Scientist: A phenylalanine sits on a helix of the bacterial oxidative damage protection protein, about one turn from an arginine, at the site where an antibody Fv is modelled to bind.

The target sequence is MADVTCTRCSTTREGFERPPFPGAIGARVVTEICKDCWGQWLKQQTMLINHYGLNVMDPQARTFLTRNMDAFLFKGGQADDVDTSKQGTITY

The starting Fv is VH: QVQLVQSGAEVKKPGASVKVSCKASGYTSRISFINWVRQAPGQGLEWMGDIELKFGLPQYDKKFQGRVTMTRDTSISTAYMELSRLRSDDTAVYYCARHVLSGSDDSTPDVWGQGTTVTVSS VL: DIQMTQSPSFLSASVGDRVTITCRASQGIEGYLAWYQQKPEKAPKRLIYAASNLDSGVPSRFSGSGSGTEFTLTISSLQPEDFATYYCQQYYSDSWTFGQGTKLEIK

The two are predicted to dock like this:
């Protein structure tokens, strides 16, 4: 019953009943992001951790991951406009 | 042997914008950040924000949100800080400072640029 | 934001003195605290990271201690080149803050 019209993929799909991540990002995920797009972020997160050898207990590594989460889920969910300075998408 | 070389001094009128550059030497495969820190005459250090260099992801202190834009050009290893709607109390030395994610607990600036003096006068 | 408060703001001391500068965080920051030295018209230089780890090339008379909310920088025997302004900085949160600085001058 927890469908959401996902702002990243623009598709109405199953979303979350409770935040899968704490804080304001998690609350926003409940209202805006489907489970499929969250799953894609989790795969991307694992790749970032492994590729860069991140220690996830380090506050600065968590900050890096949170910036990437925000960009991946909410900045990539809209067509990028003329503001290329905010292009945080990861390409591999 | 990493060095940060900043652009030269600027004199601006209130209401203008300034764009300071910070050119880094030395390559690293690790995630790097350029922090921008300013210091008004006779005052302490004030963190303005940073930009993560690999993906170009900025973060701004709330005080500067809406007036500051931090960018980078990876092809010339250069970061930029642009501050708009300048006021006289924006007169300061602006430093860039780099840190890397090390996989350890030393993720704090270890290399600083020489500073760029920005004077805002009517 | 996490507020960082240094004390004293100003300190007058003689060569050879033992000097202690304190830094208090408004909330717990574990050990994510750095100390910087800044001389007039120069960029800051990092002395200590993670509360107690000396950077390469920093003289052993400098030491740092503390965790949580209370931190100290100690200079065991002050040298002429140590007269400078010292800043603490927390890097626990995504919004970094510096202490207001401690100016250390010759008596």
């Amino acid at each position: 019953m927890a469908d959401v019209t996902c702002t990243r993929c623009s598709t109405t799909r199953e979303g979350f009943e409770r935040p899968p991540f704490p804080g304001a990002i998690g609350a926003r995920v409940v209202t805006e992001i489907c489970k499929d797009c969250w799953g894609q972020w989790l795969k991307q997160q694992t790749m970032l951790i492994n590729h860069y050898g991140l220690n996830v207990m380090d506050p600065q590594a968590r900050t890096f991951l949170t910036r990437n989460m925000d960009a991946f889920l909410f900045k990539g969910g809209q067509a990028d406009d003329v503001d290329t300075s905010k292009q945080g998408t990861i390409t591999y | 042997q990493v060095q940060l070389v900043q652009s030269g001094a600027e004199v601006k009128k209130p209401g203008a914008s300034v764009k300071v550059s910070c050119k880094a030497s030395g390559y690293t495969s690790r995630i790097s950040f350029i922090n921008w820190v300013r210091q008004a005459p006779g005052q302490g250090l004030e963190w303005m924000g940073d930009i993560e260099l690999k993906f170009g992801l900025p973060q701004y202190d709330k005080k500067f949100q809406g007036r500051v834009t931090m960018t980078r050009d990876t092809s010339i290893s250069t970061a930029y800080m642009e501050l708009s709607r300048l006021r006289s109390d924006d007169t300061a030395v602006y430093y860039c400072a780099r840190h890397v994610l090390s996989g350890s607990d030393d993720s704090t600036p270890d290399v600083w640029g020489q500073g760029t003096t920005v004077t805002v006068s009517s | 934001d996490i507020q960082m408060t240094q004390s004293p703001s100003f300190l007058s001391a003689s060569v050879g003195d033992r000097v202690t500068i304190t830094c208090r965080a408004s909330q717990g920051i574990e050990g994510y605290l750095a100390w910087y030295q800044q001389k007039p018209e120069k960029a800051p230089k990092r002395l200590i990271y993670a509360a107690s780890n000396l950077d390469s090339g920093v003289p052993s008379r400098f030491s740092g201690s503390g965790s949580g909310t209370e931190f100290t920088l100690t200079i065991s025997s002050l040298q002429p080149e140590d007269f400078a302004t010292y800043y603490c900085q927390q890097y626990y949160s995504d919004s970094w803050t510096f202490g207001q600085g401690t100016k250390l001058e010759i008596k």

Where do they meet?

Colleague: Every structure and binding effect here is computed, with nothing measured. Numbering runs sequentially along each chain, and I call antibody residues heavy or light. That phenylalanine, target F64, is surrounded by heavy I31, F33, E52, F55 and L101. The arginine, target R67, forms a salt bridge with heavy D50. The light chain meets target P59, Q60 and T63. Each round is compared with the incumbent, the best design so far.

Scientist: Does the variant with heavy K54R and G56Y retain less affinity than the starting design?

Colleague: Yes, it is predicted to retain far less. In CDR-H2, heavy K54 rests against target Y52, while heavy G56 has no lasting contact. The variant cannot be placed reliably, so its contacts are unknown. A bulky ring in place of glycine may strain the loop, but neither change can be blamed alone.

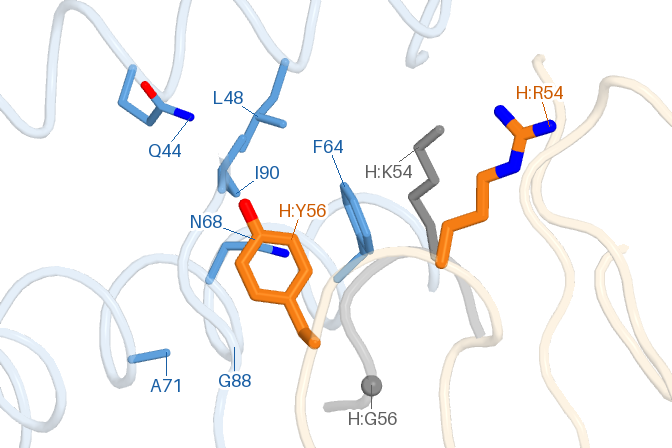
Heavy K54R and G56Y are overlaid on the earlier pose near target L48, F64 and N68, with old side chains gray, new ones orange and target residues blue. The close-ups each come from a single predicted structure, whose polar contacts are dashed; the text counts only contacts that most of the models share.

Scientist: Could heavy K54Y weaken the interaction?

Colleague: Yes, it is predicted to weaken it. Lysine's flexible chain lies against target Y52, and a rigid ring may fit that space less well. With no dependable structure for the variant, that remains an inference.

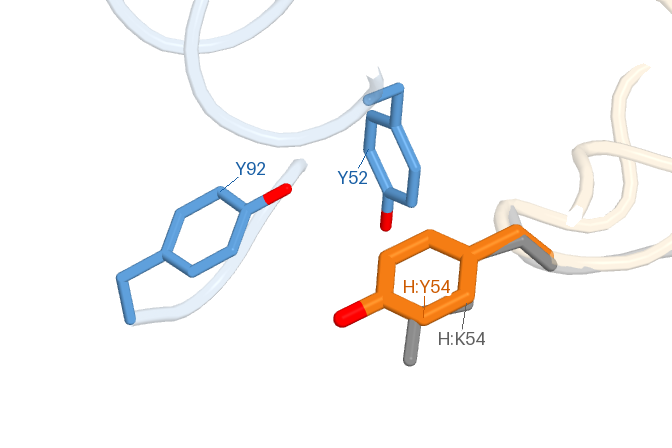
Heavy K54Y is overlaid on the earlier pose beside target Y52 and Y92.

Scientist: Summarise the binding consequence of heavy L57K.

Colleague: Greatly reduced binding is expected. This CDR-H2 leucine lies against target R67 and N68, and its backbone hydrogen bonds to the arginine. The lysine's placement is uncertain, but it plausibly trades nonpolar packing for repulsion between positive charges.

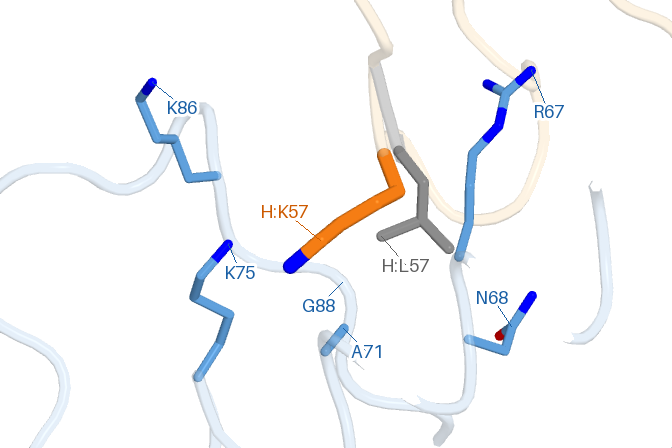
Heavy L57K is overlaid on the earlier pose near target R67, N68 and A71.

Scientist: Does light D94L retain less affinity than the incumbent?

Colleague: Yes, far less in the prediction. The CDR-L3 aspartate sits against target T63, whereas the variant has no trustworthy arrangement. A bulkier, wholly nonpolar side chain may be a poor neighbour for the threonine's hydroxyl.

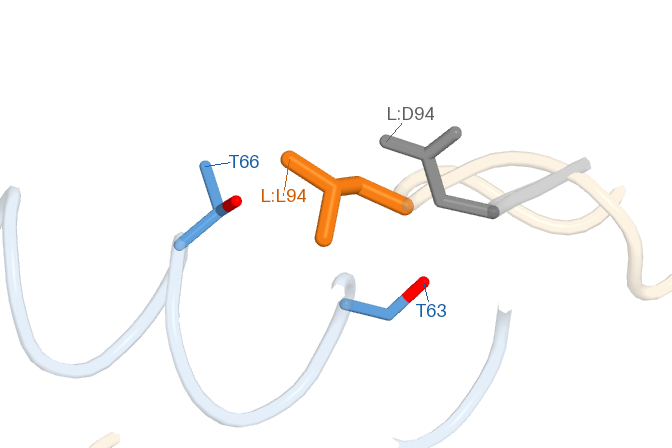
Light D94L is shown with target T63 and T66.

Scientist: Could heavy S107N weaken the interaction?

Colleague: Unlikely; it is expected to stay similar. In CDR-H3, asparagine keeps serine's hydrogen bond to target D58 and its contact with target Q60, adding a backbone hydrogen bond to the latter. However, light Y91 loses its backbone bond to that glutamine and light W96 loses its packing there, so gains and losses may cancel. The change is not kept.

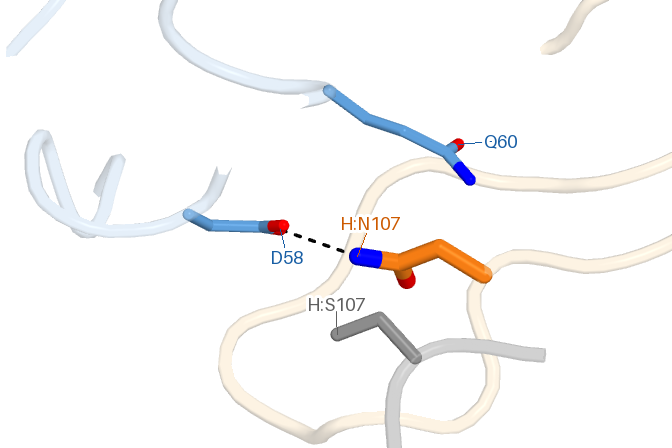
Heavy S107N is shown with target D58 and Q60.

Scientist: Summarise the consequence of heavy G103S with light D55E.

Colleague: Essentially unaltered binding is predicted. Heavy G103 in CDR-H3 grazes target G53 and N55, and serine finds no consistent partner. Light position 55, in CDR-L2, makes no steady contact with either acidic side chain in place. Neither change carries forward.

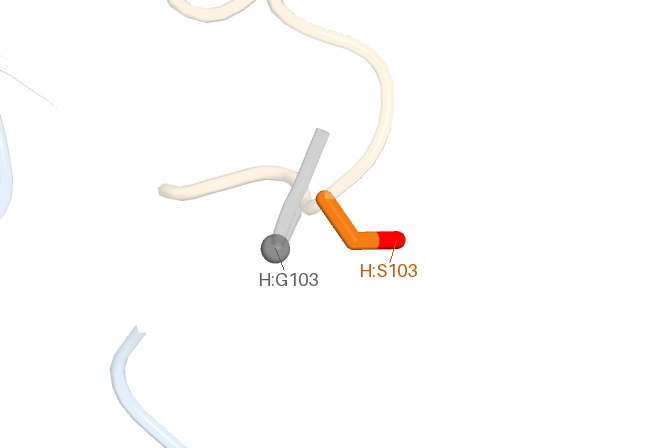
Heavy G103S is shown with the old binder overlaid on the new pose and no target residue close enough to draw.

Scientist: Does heavy I51V retain less affinity?

Colleague: No, its computed affinity is about the same. Both residues only brush target R67 from CDR-H2, so the lost carbon probably contributes little. The starting design remains the incumbent.

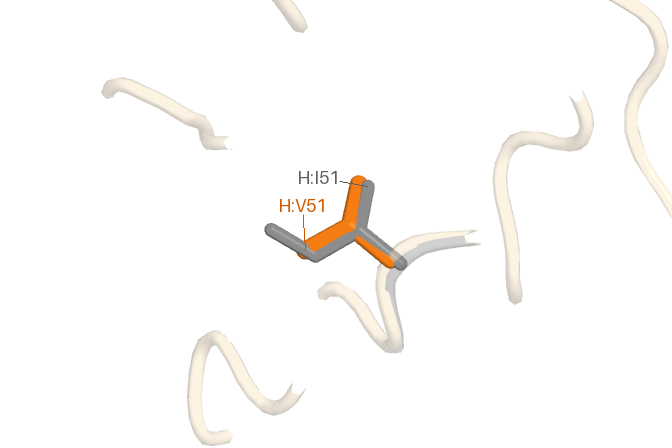
Heavy I51V is shown with the old binder overlaid on the new pose and no target residue in drawing range.

Scientist: Could heavy F55D with light Y91M weaken the interaction?

Colleague: Yes, the pair is predicted to weaken it. Heavy F55 in CDR-H2 nestles among target L48, Y52 and F64, while light Y91 in CDR-L3 hydrogen bonds through its backbone to target Q60. The new contacts are unresolved. Putting a charge into that hydrophobic patch is probably costly, though the methionine may contribute too.

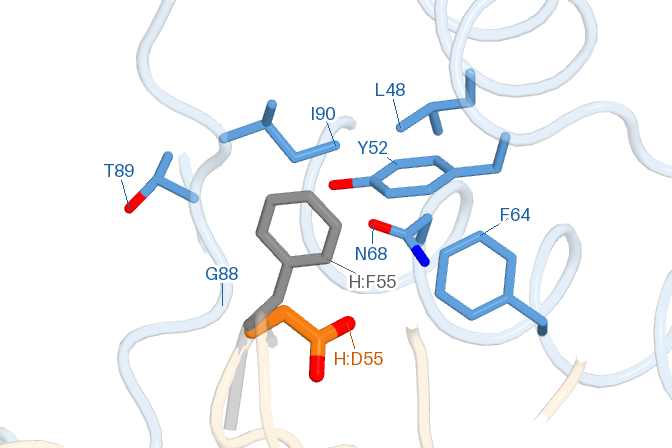
Heavy F55D is overlaid on the earlier pose near target L48, Y52 and F64.

Scientist: Summarise the binding consequence of heavy I31V.

Colleague: Modelled binding is about the same. Valine preserves this CDR-H1 position's packing against target Y52 and F64, suggesting that a slightly smaller hydrophobic residue suffices. Light D94 gains a hydrogen bond to target T63 without evident benefit, and the isoleucine stays.

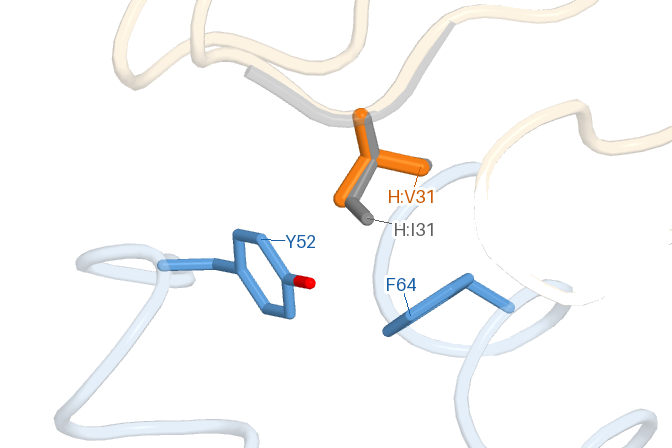
Heavy I31V is shown beside target Y52 and F64, with the old binder overlaid on the new pose.

Scientist: Does heavy G103R retain less affinity than the incumbent?

Colleague: No, it is predicted to hold more. Where glycine only skims target G53 and N55, arginine presses against target G53 and hydrogen bonds to its backbone. A long hydrogen bond donor can apparently reach a loop that the short serine tried earlier cannot. This variant becomes the incumbent.

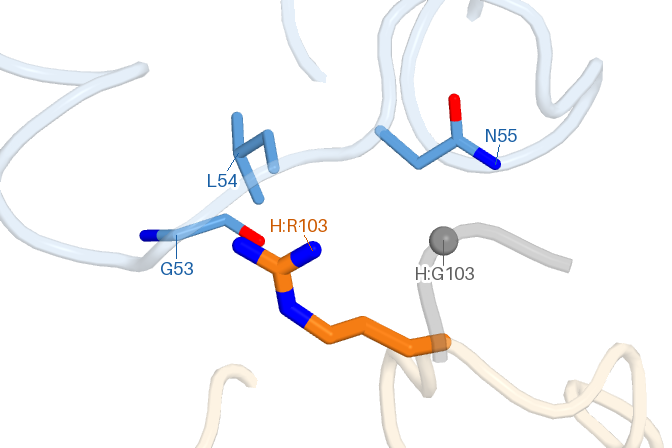
Heavy G103R is shown with target G53, L54 and N55.

Scientist: Could heavy I31M with heavy S102G weaken the interaction?

Colleague: Unlikely; the pair is expected to strengthen it. Methionine maintains contact with target Y52 and F64. In CDR-H3, serine's faint contact with target D58 gives way to a hydrogen bond between the backbones of the glycine and target N55, and the binding pose shifts. Glycine may let the loop approach while flexible methionine adapts, but their contributions cannot be separated. Both join heavy R103 in the incumbent.

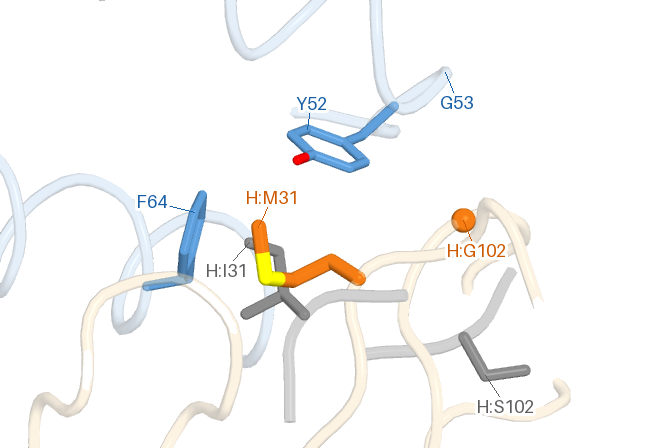
Heavy I31M and S102G are shown with target Y52, G53 and F64.

Scientist: Summarise the binding consequence of light D94S.

Colleague: Little difference is predicted, and aspartate stays. Serine meets target T63 just as aspartate does. Taken with the leucine result, this suggests that being small and polar matters more here than being charged.

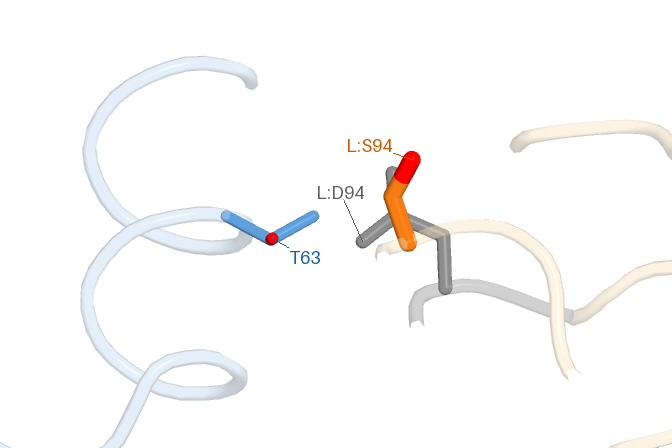
Light D94S is shown with target T63.

Scientist: Does heavy P58L retain less affinity?

Colleague: Yes, it is expected to retain much less. The proline has only marginal contact with target R67, and the variant has no reliable placement, so contacts do not explain the drop. Proline's rigidity may shape CDR-H2 so that its neighbours, heavy L57 and Q59, meet the arginine.

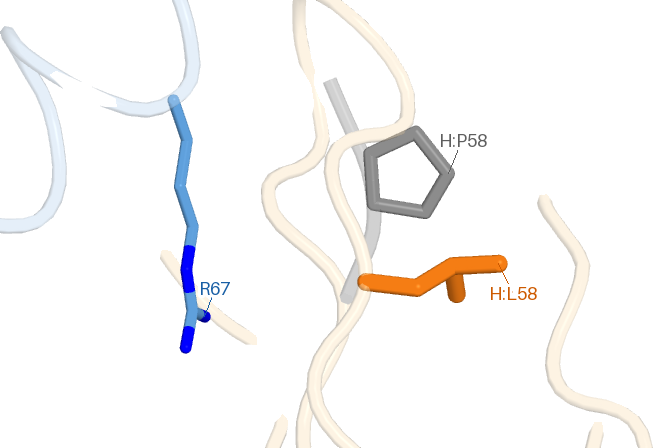
Heavy P58L is shown with target R67.

Scientist: Could heavy T28F weaken the interaction?

Colleague: Yes, the modelled interaction is weaker. This CDR-H1 threonine grazes target I90 and Y92 in the C-terminal tail, and phenylalanine merely grazes target T91 and Y92. The ring gains no firm packing, but such faint contacts leave the loss unexplained.

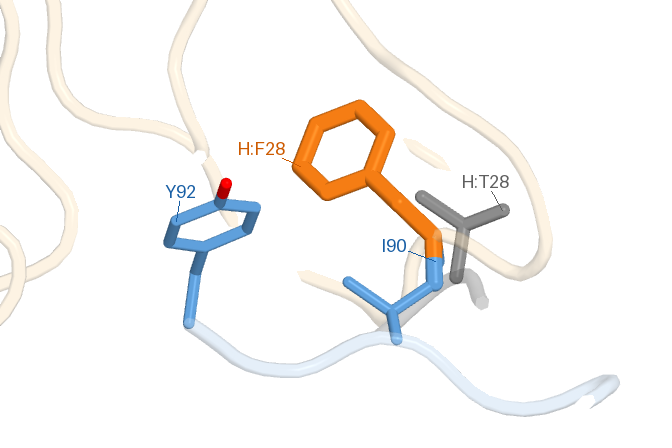
Heavy T28F is shown near target I90 and Y92, with the old binder overlaid on the new pose.

Scientist: Summarise the consequence of heavy S29N.

Colleague: Computed binding is largely unaltered, so serine stays. Both residues brush target Y52 from CDR-H1, and a glancing contact moves from target I90 to T89. Neither seems to bear much load.

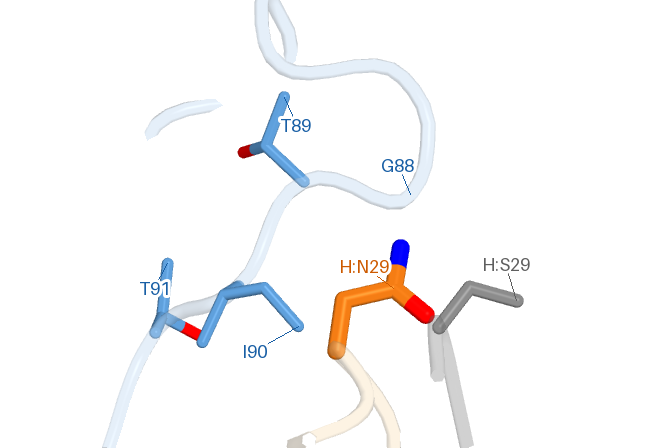
Heavy S29N is shown with target G88, T89, I90 and T91.

Scientist: Does heavy D105P retain less affinity than the incumbent?

Colleague: No, it is predicted to hold more. The CDR-H3 aspartate has no stable partner on the target, and proline only just reaches target D58, hardly enough to explain the gain. Proline may steady the loop, or removing a negative charge near that target aspartate may help. The change carries forward.

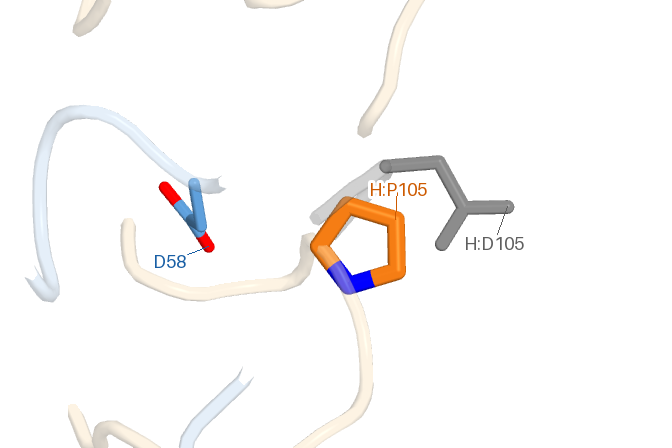
Heavy D105P is shown with target D58.

Scientist: Could heavy M31W with heavy E52L weaken the interaction?

Colleague: Yes, a large weakening is predicted. Heavy M31 lies against target Y52 and F64, and heavy E52 meets the same phenylalanine from CDR-H2. No credible arrangement emerges for the variant. Tryptophan may overfill a space that accepts valine, isoleucine and methionine, or the loop may need its glutamate; the pairing leaves this open.

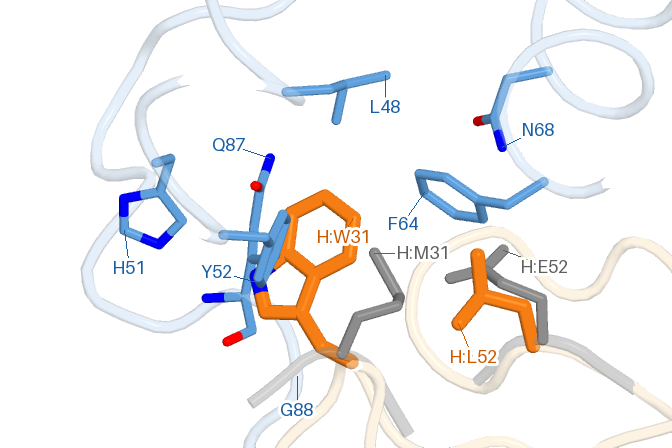
Heavy M31W and E52L are overlaid on the earlier pose near target L48, Y52 and F64.

Scientist: Summarise the binding consequence of light Y32R.

Colleague: Reduced binding is expected. The CDR-L1 tyrosine lies across target D58 and P59, and arginine exchanges that packing for a salt bridge to the aspartate. Around target Q60, light Y91 trades its backbone hydrogen bond for packing, heavy S107 does the reverse, and light S93 loses its backbone bond. Light D94 gains a hydrogen bond to target T63. The new interactions apparently fail to repay the loss of a ring against proline and the rearrangement nearby.

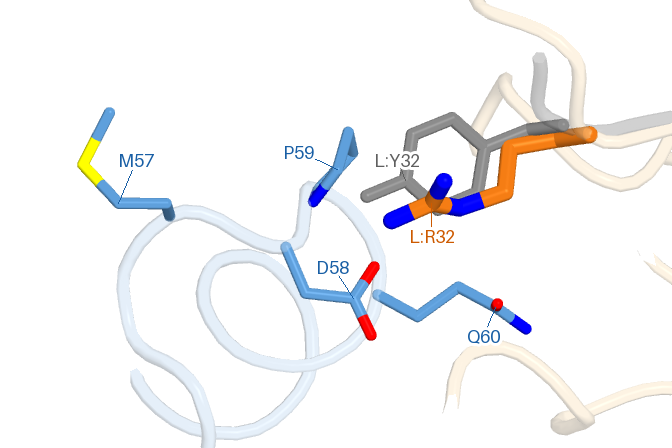
Light Y32R is shown with target M57, D58, P59 and Q60.

Scientist: Which design comes out best overall?

Colleague: The incumbent carrying heavy I31M, S102G, G103R and D105P. It is predicted to bind far better than the start, although confidence in its modelled interface is only moderate.

Its sequence is VH: QVQLVQSGAEVKKPGASVKVSCKASGYTSRMSFINWVRQAPGQGLEWMGDIELKFGLPQYDKKFQGRVTMTRDTSISTAYMELSRLRSDDTAVYYCARHVLGRSPDSTPDVWGQGTTVTVSS VL: DIQMTQSPSFLSASVGDRVTITCRASQGIEGYLAWYQQKPEKAPKRLIYAASNLDSGVPSRFSGSGSGTEFTLTISSLQPEDFATYYCQQYYSDSWTFGQGTKLEIK

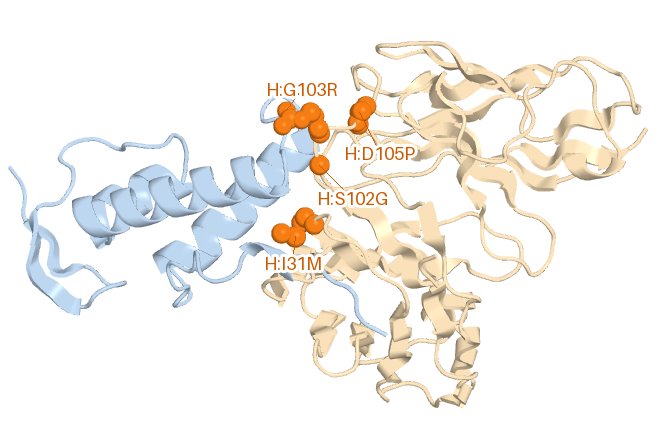
The whole final complex shows the target in pale blue and the binder in pale orange, with side chains that differ from the start as orange spheres.

Scientist: What does this target want from a binder?

Colleague: The predictions favor hydrophobic cover for target L48, Y52 and F64, supplied by heavy M31, F33, F55 and L101, with heavy E52 alongside. A medium-sized nonpolar side chain suits heavy position 31. Target R67 is met by the negative charge of heavy D50 and the uncharged heavy L57 and Q59, probably supported by heavy P58. Heavy A24, S25, Y27, L53 and S77 meet the target's tail in the final model, though no round tests them.

On the light chain, they favor an aromatic ring at position 32 against target P59 and a small polar residue at 94 beside target T63, while light Y91, S93 and W96 hydrogen bond to target Q60.

Every predicted gain involves CDR-H3: arginine at heavy 103 by target G53, proline at heavy 105, and glycine at heavy 102, which is only tested together with heavy M31. In the final model, heavy R103 bonds to target G53 backbone to backbone, so its side chain's exact role is uncertain.

The predictions argue against a positive charge beside target R67, leucine at heavy 58 or light 94, aromatic rings at heavy 28 or 54, and trading the light Y32 ring for a salt bridge. Less certainly, because the changes come in pairs, they also disfavor a negative charge at heavy 55 and bulky rings at heavy 31 or 56.